# Editing a minibinder against a SET domain protein

How does a small protein grip a surface where charged side chains lie among aromatic and aliphatic ones? It must cover the greasy parts without stranding a charge away from water or a partner. Here a 72-residue minibinder faces that problem on a SET domain-containing protein from unclassified Alphaproteobacteria.

Target: MSEVFRKACNQNEACVPLDWGVRTQKAVPGSSPGRGRGLFAGGHIARGEIVDRACTVFISAEQAKALDAMQPLGDFYFEHPRAKEEGLMVLGMASLCNHADQPNAHVRFVDGGPCGWVAELYALDDIPAGAEITYKYRCALWFQEVK

Starting binder: GITQRPNESFEEFLERVKKFAEENDSMSIHAEDGEDIFYDKDGNEITIPIPEEERDAYLDFLKRISPITRKR

The two are predicted to dock like this:
């Protein structure tokens, strides 16, 4: 198992230097009253700390258009950072976070070269243990602009 | 591109970054030590330098303008 993943990552140094260790994961799924499943701090998360790193699956423009009509999958992918008609399916904790207008977290993307785009969920504030981890969805803003 | 002007405060610069993001339907992509990255409408990379002393102000700014491109 380890040698298969080692070979896949060793083609480009960009994917190896990222800290993929699970000890940096402080996120716990849980119930968010009135909002279904959410993501919560398992312990105190420092401002600027990376909560989760996740690989992504590329979604072509044609696939994204098809996915927009498919629930629930169409609700979980992100717009591609370089081309809004394309997408990234984030295989990690960022996909579980609920929206807040005053968020305490942000999702950023790292170009991992041969490893593809990597999503990093990180804190904009100190987040106390037990608090919900939230970020601001673009989809709600997008619907308001489409008339 | 967008760069901070010599006589411009960091807060004034951030207001221009916000306007850029709105005009290009863009978001913060890669906020890391010392810089962030946005893309313009054509896919060109726009680098935003973030001095260490301005990092807290920048993270507060991201709360105000961080529309995450998630289809929900």
């Amino acid at each position: 198992m380890s040698e298969v993943f080692r070979k896949a990552c060793n083609q480009n140094e960009a994917c190896v230097p990222l800290d993929w260790g699970v000890r940096t994961q402080k996120a716990v799924p849980g119930s968010s009253p009135g909002r279904g499943r959410g993501l919560f701090a398992g312990g105190h998360i420092a401002r600027g700390e990376i909560v989760d790193r996740a690989c992504t699956v590329f979604i072509s423009a044609e696939q994204a258009k098809a996915l927009d009509a498919m629930q629930p999958l169409g609700d979980f992918y992100f717009e591609h950072p370089r081309a809004k008609e394309e997408g990234l399916m984030v295989l990690g904790m960022a996909s579980l976070c609920n929206h807040a207008d005053q968020p305490n977290a942000h999702v950023r993307f790292v170009d991992g070269g041969p490893c593809g785009w990597v999503a990093e969920l990180y804190a904009l504030d100190d987040i106390p243990a037990g608090a919900e981890i939230t970020y601001k969805y673009r989809c709600a803003l997008w619907f308001q602009e489409v008339k | 591109g967008i760069t901070q002007r010599p006589n411009e405060s960091f807060e004034e610069f951030l207001e221009r970054v916000k306007k850029f993001a709105e005009e290009n339907d863009s978001m913060s992509i890669h906020a890391e030590d010392g810089e962030d990255i946005f893309y313009d409408k054509d896919g060109n990379e726009i680098t935003i330098p973030i001095p260490e002393e301005e990092r807290d102000a920048y993270l507060d700014f991201l709360k105000r303008i961080s529309p995450i491109t998630r289809k929900r």

All structures and binding changes are computed, not measured. Each mutant is built on and compared with the reference, the best design so far. Initially that is the starting binder, which has no reliable placement on the target.

## S26A/A31I/E32T/L62G

Q: What happens on changing binder Ser26 in a loop, Ala31 and Glu32 in strand 1, and Leu62 in helix 2?

A: The mutant underperforms in silico and is dropped. No dependable contacts explain why, though glycine may destabilize the helix.

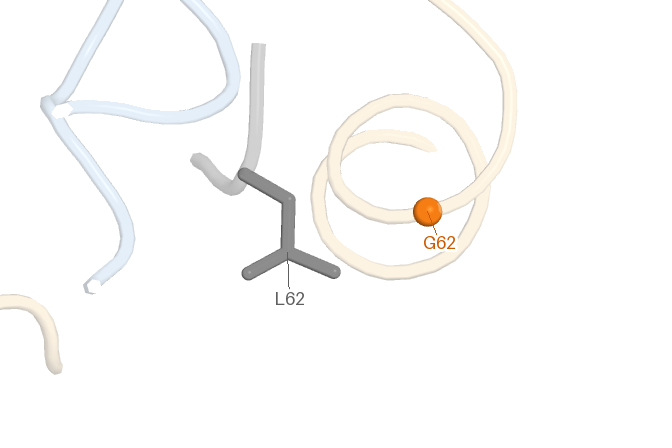
L62G, with the old binder overlaid on the new pose: old side chain gray, new orange, and no target residue (blue elsewhere) within range. Throughout, dashed lines are the polar contacts of just the one model drawn; only those that persist from model to model count as bonds in the text.

## A31G/R72I

Q: What about trimming binder Ala31 to glycine and making the terminal Arg72 hydrophobic?

A: Predicted binding is essentially unchanged, so the reference stays. The binder's placement remains uncertain.

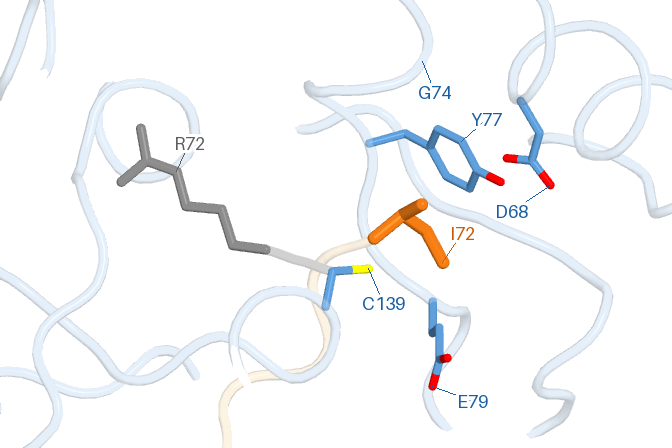
R72I, overlaid on the new pose, near target Asp68, Tyr77 and Cys139.

## E45G/D56S

Q: What comes of removing two binder acids, Glu45 in strand 3 and Asp56 in helix 2?

A: The pair is predicted to be harmful and is discarded. Without a trustworthy complex, the cause is unclear.

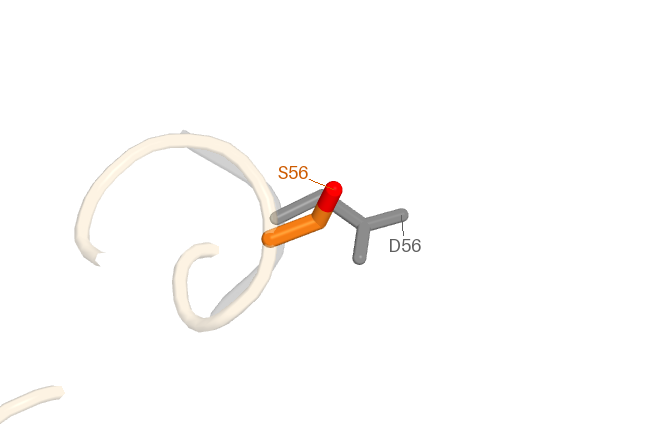
D56S, overlaid on the new pose, with no target residue nearby.

## S26Q/L59F

Q: How do larger side chains fare at binder Ser26 and at Leu59 in helix 2?

A: Predicted binding is improved, and this mutant becomes the reference. The binder now has a defined position: Phe59 rests against target Arg47, Gly48, Tyr122 and Leu124, while Gln26 grazes target Arg138. The ring plausibly helps by covering nonpolar surface, although the edits are not separated here.

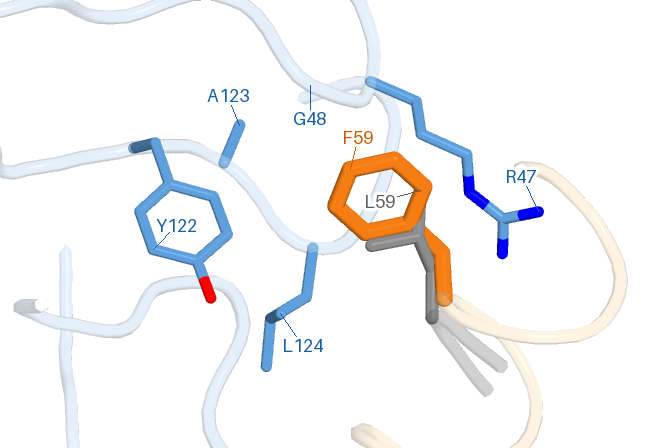
L59F beside target Arg47, Gly48, Tyr122 and Leu124.

## D60S

Q: Binder Asp60, in helix 2, forms a salt bridge with target Arg47. What does serine do here?

A: It is predicted to diminish binding and is not kept. The placement becomes uncertain, probably because a neutral hydroxyl cannot replace the charge pairing.

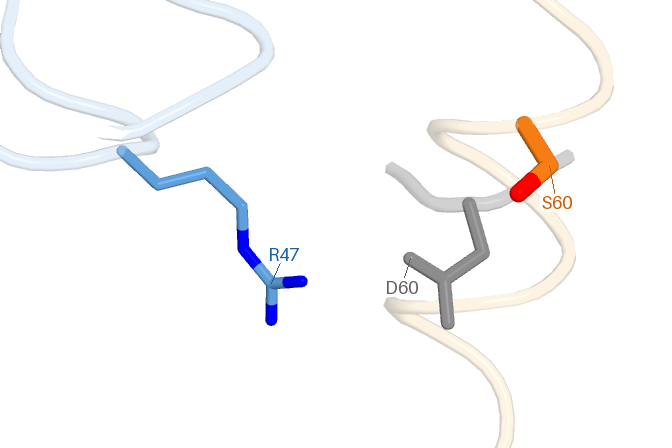
D60S beside target Arg47.

## D36I/D56E

Q: Binder Asp36, in strand 2, brushes target Arg108 and Tyr122, while Asp56 pairs with target Arg47. What if they become isoleucine and glutamate?

A: Predicted binding is sharply reduced, with no dependable docking, and the reference stands. Glutamate's extra length may disturb the salt bridge, but Ile36 could equally be responsible.

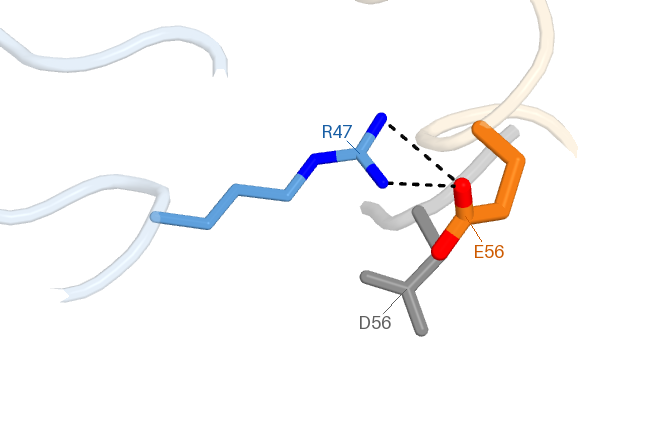
D56E beside target Arg47.

## I68R

Q: Ile68, in the binder's tail, lies against target Lys136, Tyr137 and Arg138. How does arginine compare?

A: It underperforms in silico, so isoleucine stays. The complex is no longer well defined, perhaps because the added positive charge faces two basic residues in this arrangement.

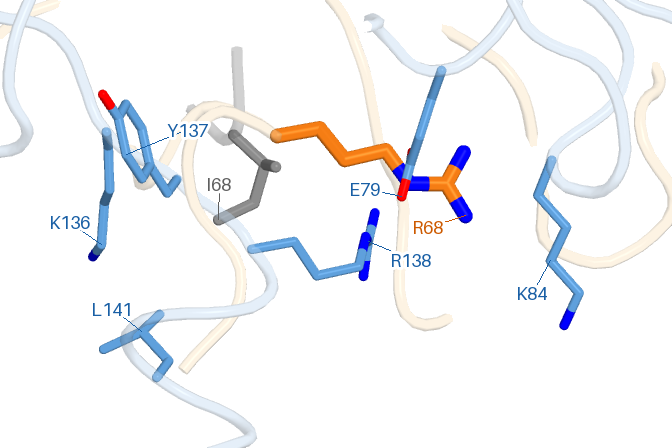
I68R, overlaid on the earlier pose, near target Glu79, Lys136, Tyr137 and Arg138.

## I29F/P67R

Q: Binder loop residues Ile29 and Pro67 both touch target His106, and Ile29 shares a backbone hydrogen bond with target Phe109. What do phenylalanine and arginine bring?

A: Together they are predicted to be harmful, and neither is kept. The binder shifts, setting Phe29 against target Phe109 and Trp117, and Arg67 against target Leu141. Its tail gains contacts, but losses at target Pro81, Trp117 and Arg108 by binder Ser28, His30 and Ala31 may outweigh them.

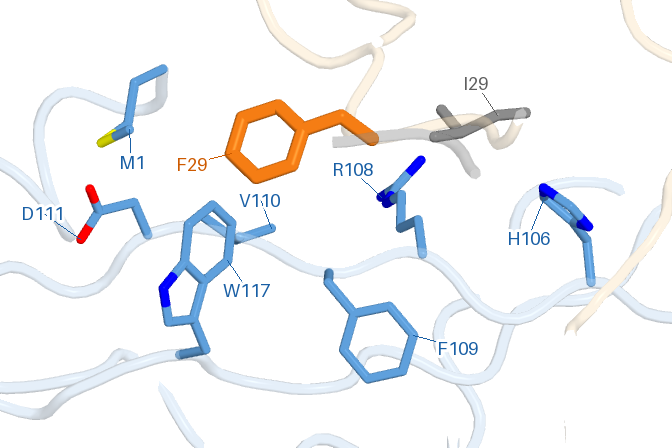
I29F among target His106, Arg108, Phe109 and Trp117.

## H30E/T47V/I68R/K71F

Q: Binder His30 in strand 1 touches target Trp117, Thr47 in strand 3 has no lasting contact, and Ile68 lies along target Lys136 to Arg138. Binder Lys71 bonds with target Asp68, Tyr77 and Cys139. What if all four change?

A: The mutant strongly outperforms the reference in silico and replaces it. The binder repositions, and its Glu30 forms a salt bridge with target Arg82 while still touching Trp117. Binder Arg68 pairs with target Glu79 through both charge and backbone, despite target Arg138 nearby. Val47 stays unengaged, and Phe71 skims target Gly74 and Asp75.

The new charge pairs may drive the gain. Since I68R alone is unfavorable, its value apparently depends on context.

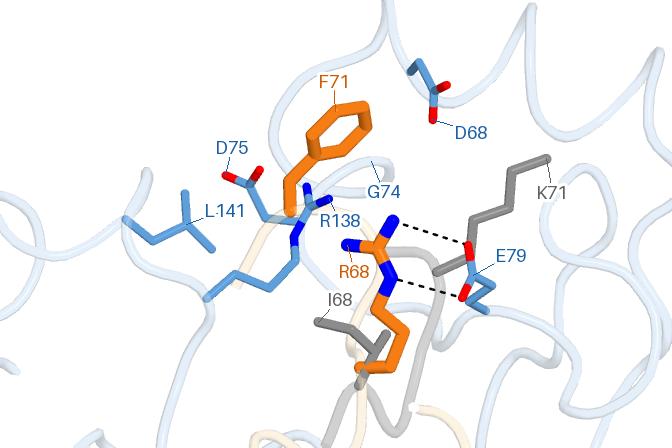
I68R and K71F, overlaid on the new pose, near target Gly74, Asp75, Glu79 and Arg138.

## D56E/F59H/R64V/R68N

Q: Binder Asp56 and Arg68 pair with target Arg47 and Glu79, Phe59 covers the target's Tyr122 patch, and Arg64 in helix 2 brushes target Lys136. How does replacing them play out?

A: Predicted binding is greatly reduced, and the mutant, which lacks a credible placement, is dropped. Disturbing two salt bridges and a hydrophobic contact together is a likely cause.

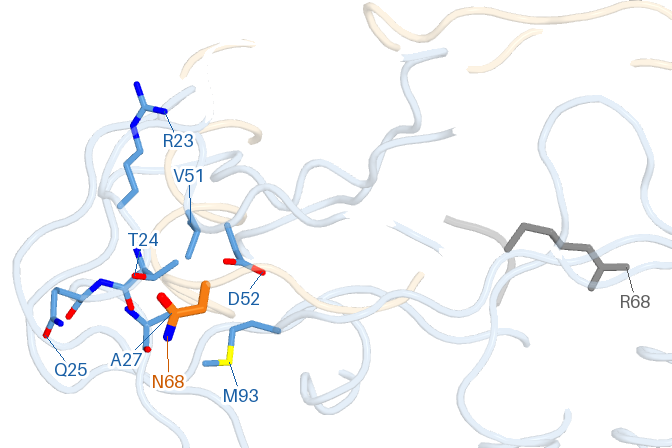
R68N, overlaid on the earlier pose, with target Arg23, Gln25, Asp52 and Met93.

## F59L

Q: Binder Phe59 sits against target Arg47, Gly48, Tyr122 and Leu124. What does returning to leucine do?

A: It is predicted to be very harmful, so phenylalanine stays. Docking becomes unreliable, suggesting that this reference depends on the ring's larger surface.

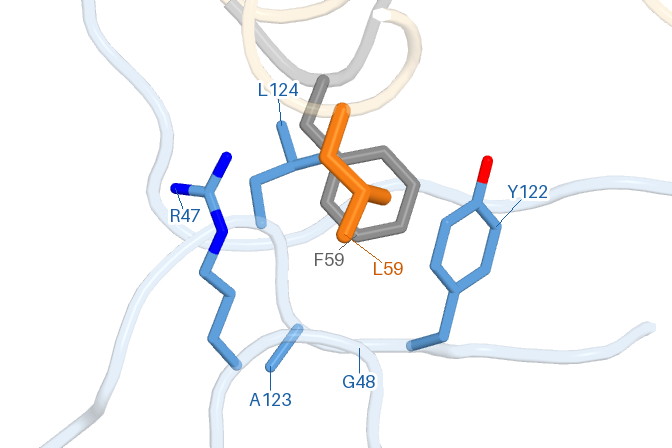
F59L beside target Arg47, Gly48, Tyr122 and Leu124.

## P49N

Q: Binder Pro49, in strand 3, has no persistent target contact. What if it becomes asparagine?

A: The mutant underperforms in silico and is set aside. Asn49 is equally unengaged, and binder Ile29 gains contact with target His106, so the interface does not explain the loss.

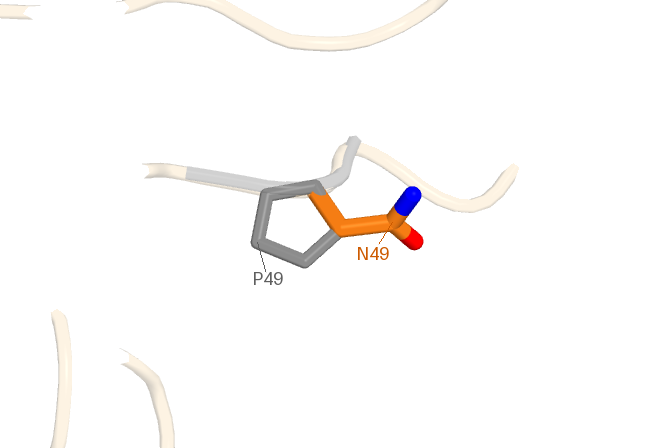
P49N, with no target residue nearby.

## F59L/S66P

Q: Binder Phe59 covers the target's Tyr122 patch, while Ser66 in the tail hydrogen-bonds to target Lys136's backbone and touches Arg138. How do leucine and proline fare together?

A: They are predicted to boost binding, giving a new reference. Leu59 contacts target Arg47, Tyr122 and Leu124, and Pro66 lies along target Lys136, Tyr137 and Arg138. Binder Thr69 and Arg72 gain hydrogen bonds to target Arg138 and Tyr135.

Because F59L alone hurts the same reference, proline makes the difference. It may stiffen the tail into a fitting shape, reducing reliance on the ring.

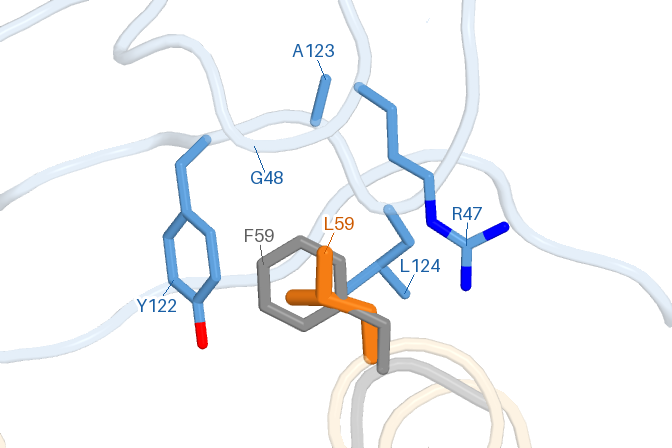
F59L beside target Arg47, Tyr122 and Leu124.

## K18E

Q: Binder Lys18, in helix 1, makes no sustained target contact. What does reversing its charge do?

A: The edit is predicted to be helpful and joins the reference. Glu18 has no steady target partner either, so contacts offer no explanation, though longer-range electrostatics might.

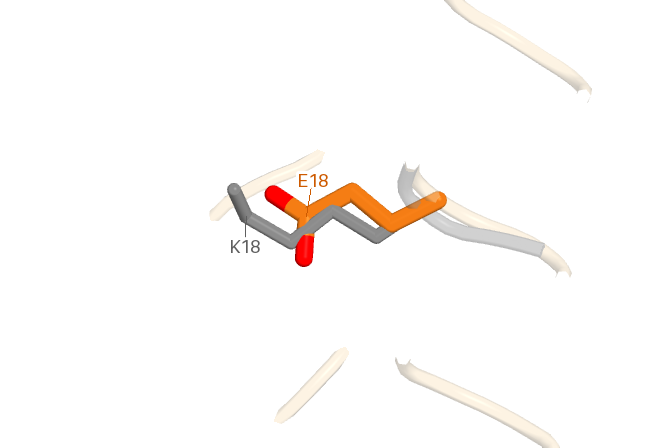
K18E, with no target residue nearby.

## M27L/F71K

Q: Binder loop residue Met27 spans target Pro81 to Lys84, and Phe71 now rests on target Asp68 and Gly74. What happens with leucine and lysine?

A: Predicted binding is much reduced, and the reference holds. Leu27 reaches only target Pro81. Lys71 finds target Ser95 and Tyr137, but binder Arg70 and Arg72 lose hydrogen bonds to target Arg138 and Tyr135. Either the shorter reach or the rearranged tail could be responsible.

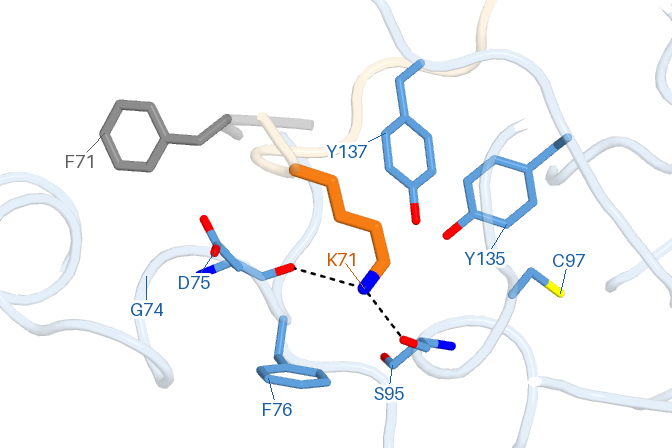
F71K among target Gly74, Ser95, Tyr135 and Tyr137.

## R70V

Q: Arg70, in the binder's tail, forms a salt bridge with target Asp68 and hydrogen bonds with Tyr77 and Arg138. How does valine compare?

A: It underperforms heavily in silico and is rejected. Val70 keeps a backbone bond to target Tyr77 and touches Asp75, Phe76 and Tyr77, while its binder neighbors Phe71 and Arg72 lose some earlier packing. Nonpolar contact apparently cannot replace arginine's charge and hydrogen bonding.

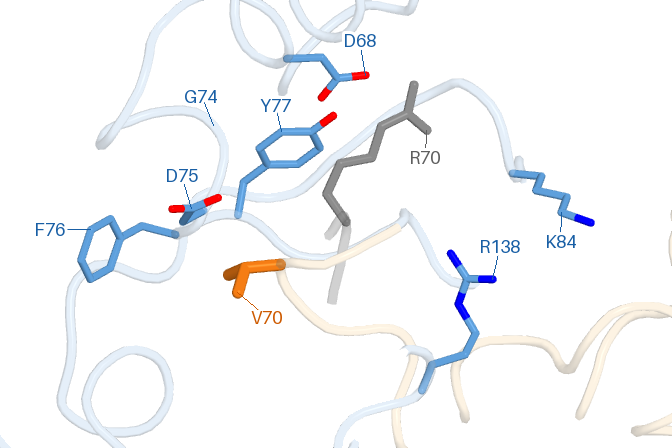
R70V among target Asp68, Asp75, Phe76 and Tyr77.

## What this target wants

The best design carries K18E/S26Q/H30E/T47V/S66P/I68R/K71F and far outperforms the start in silico.

Final binder: GITQRPNESFEEFLERVEKFAEENDQMSIEAEDGEDIFYDKDGNEIVIPIPEEERDAYLDFLKRIPPRTRFR

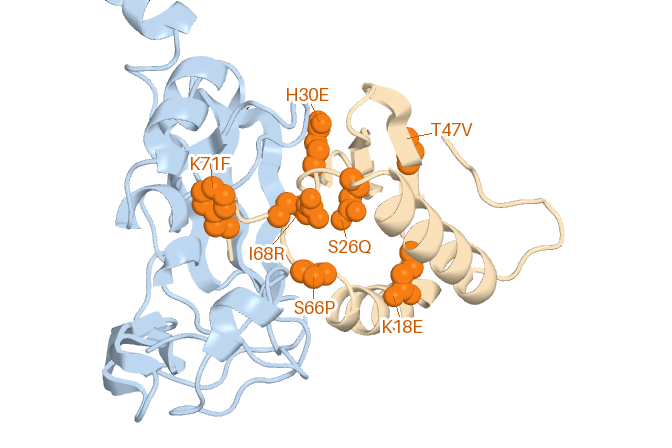
The final complex, with the target pale blue, the binder pale orange and changed side chains as orange spheres.

The predictions favor three contact regions. On binder helix 2, acidic Asp56 and Asp60 meet target Arg47, while hydrophobic Leu59 and Leu62 cover target Tyr122 and Leu124. Phenylalanine is preferred at position 59 alongside Ser66, but leucine serves with Pro66.

Around binder strand 1, the long Met27 spans target Pro81 to Lys84, acidic Glu30 pairs with target Arg82, and Ile29 and Ala31 make backbone bonds to target Phe109.

In the binder's tail, the favored pattern is a rigid Pro66 followed by arginines: Arg68 for target Glu79, Arg70 for target Asp68 and Tyr77, and Arg72 for target Tyr135 and Tyr137.

The predictions argue against removing the charge at binder position 60 or 70, against asparagine at 49, and against combining M27L with F71K. They also caution against judging an edit in only one setting, since I68R and F59L each lose alone yet appear in improved combinations.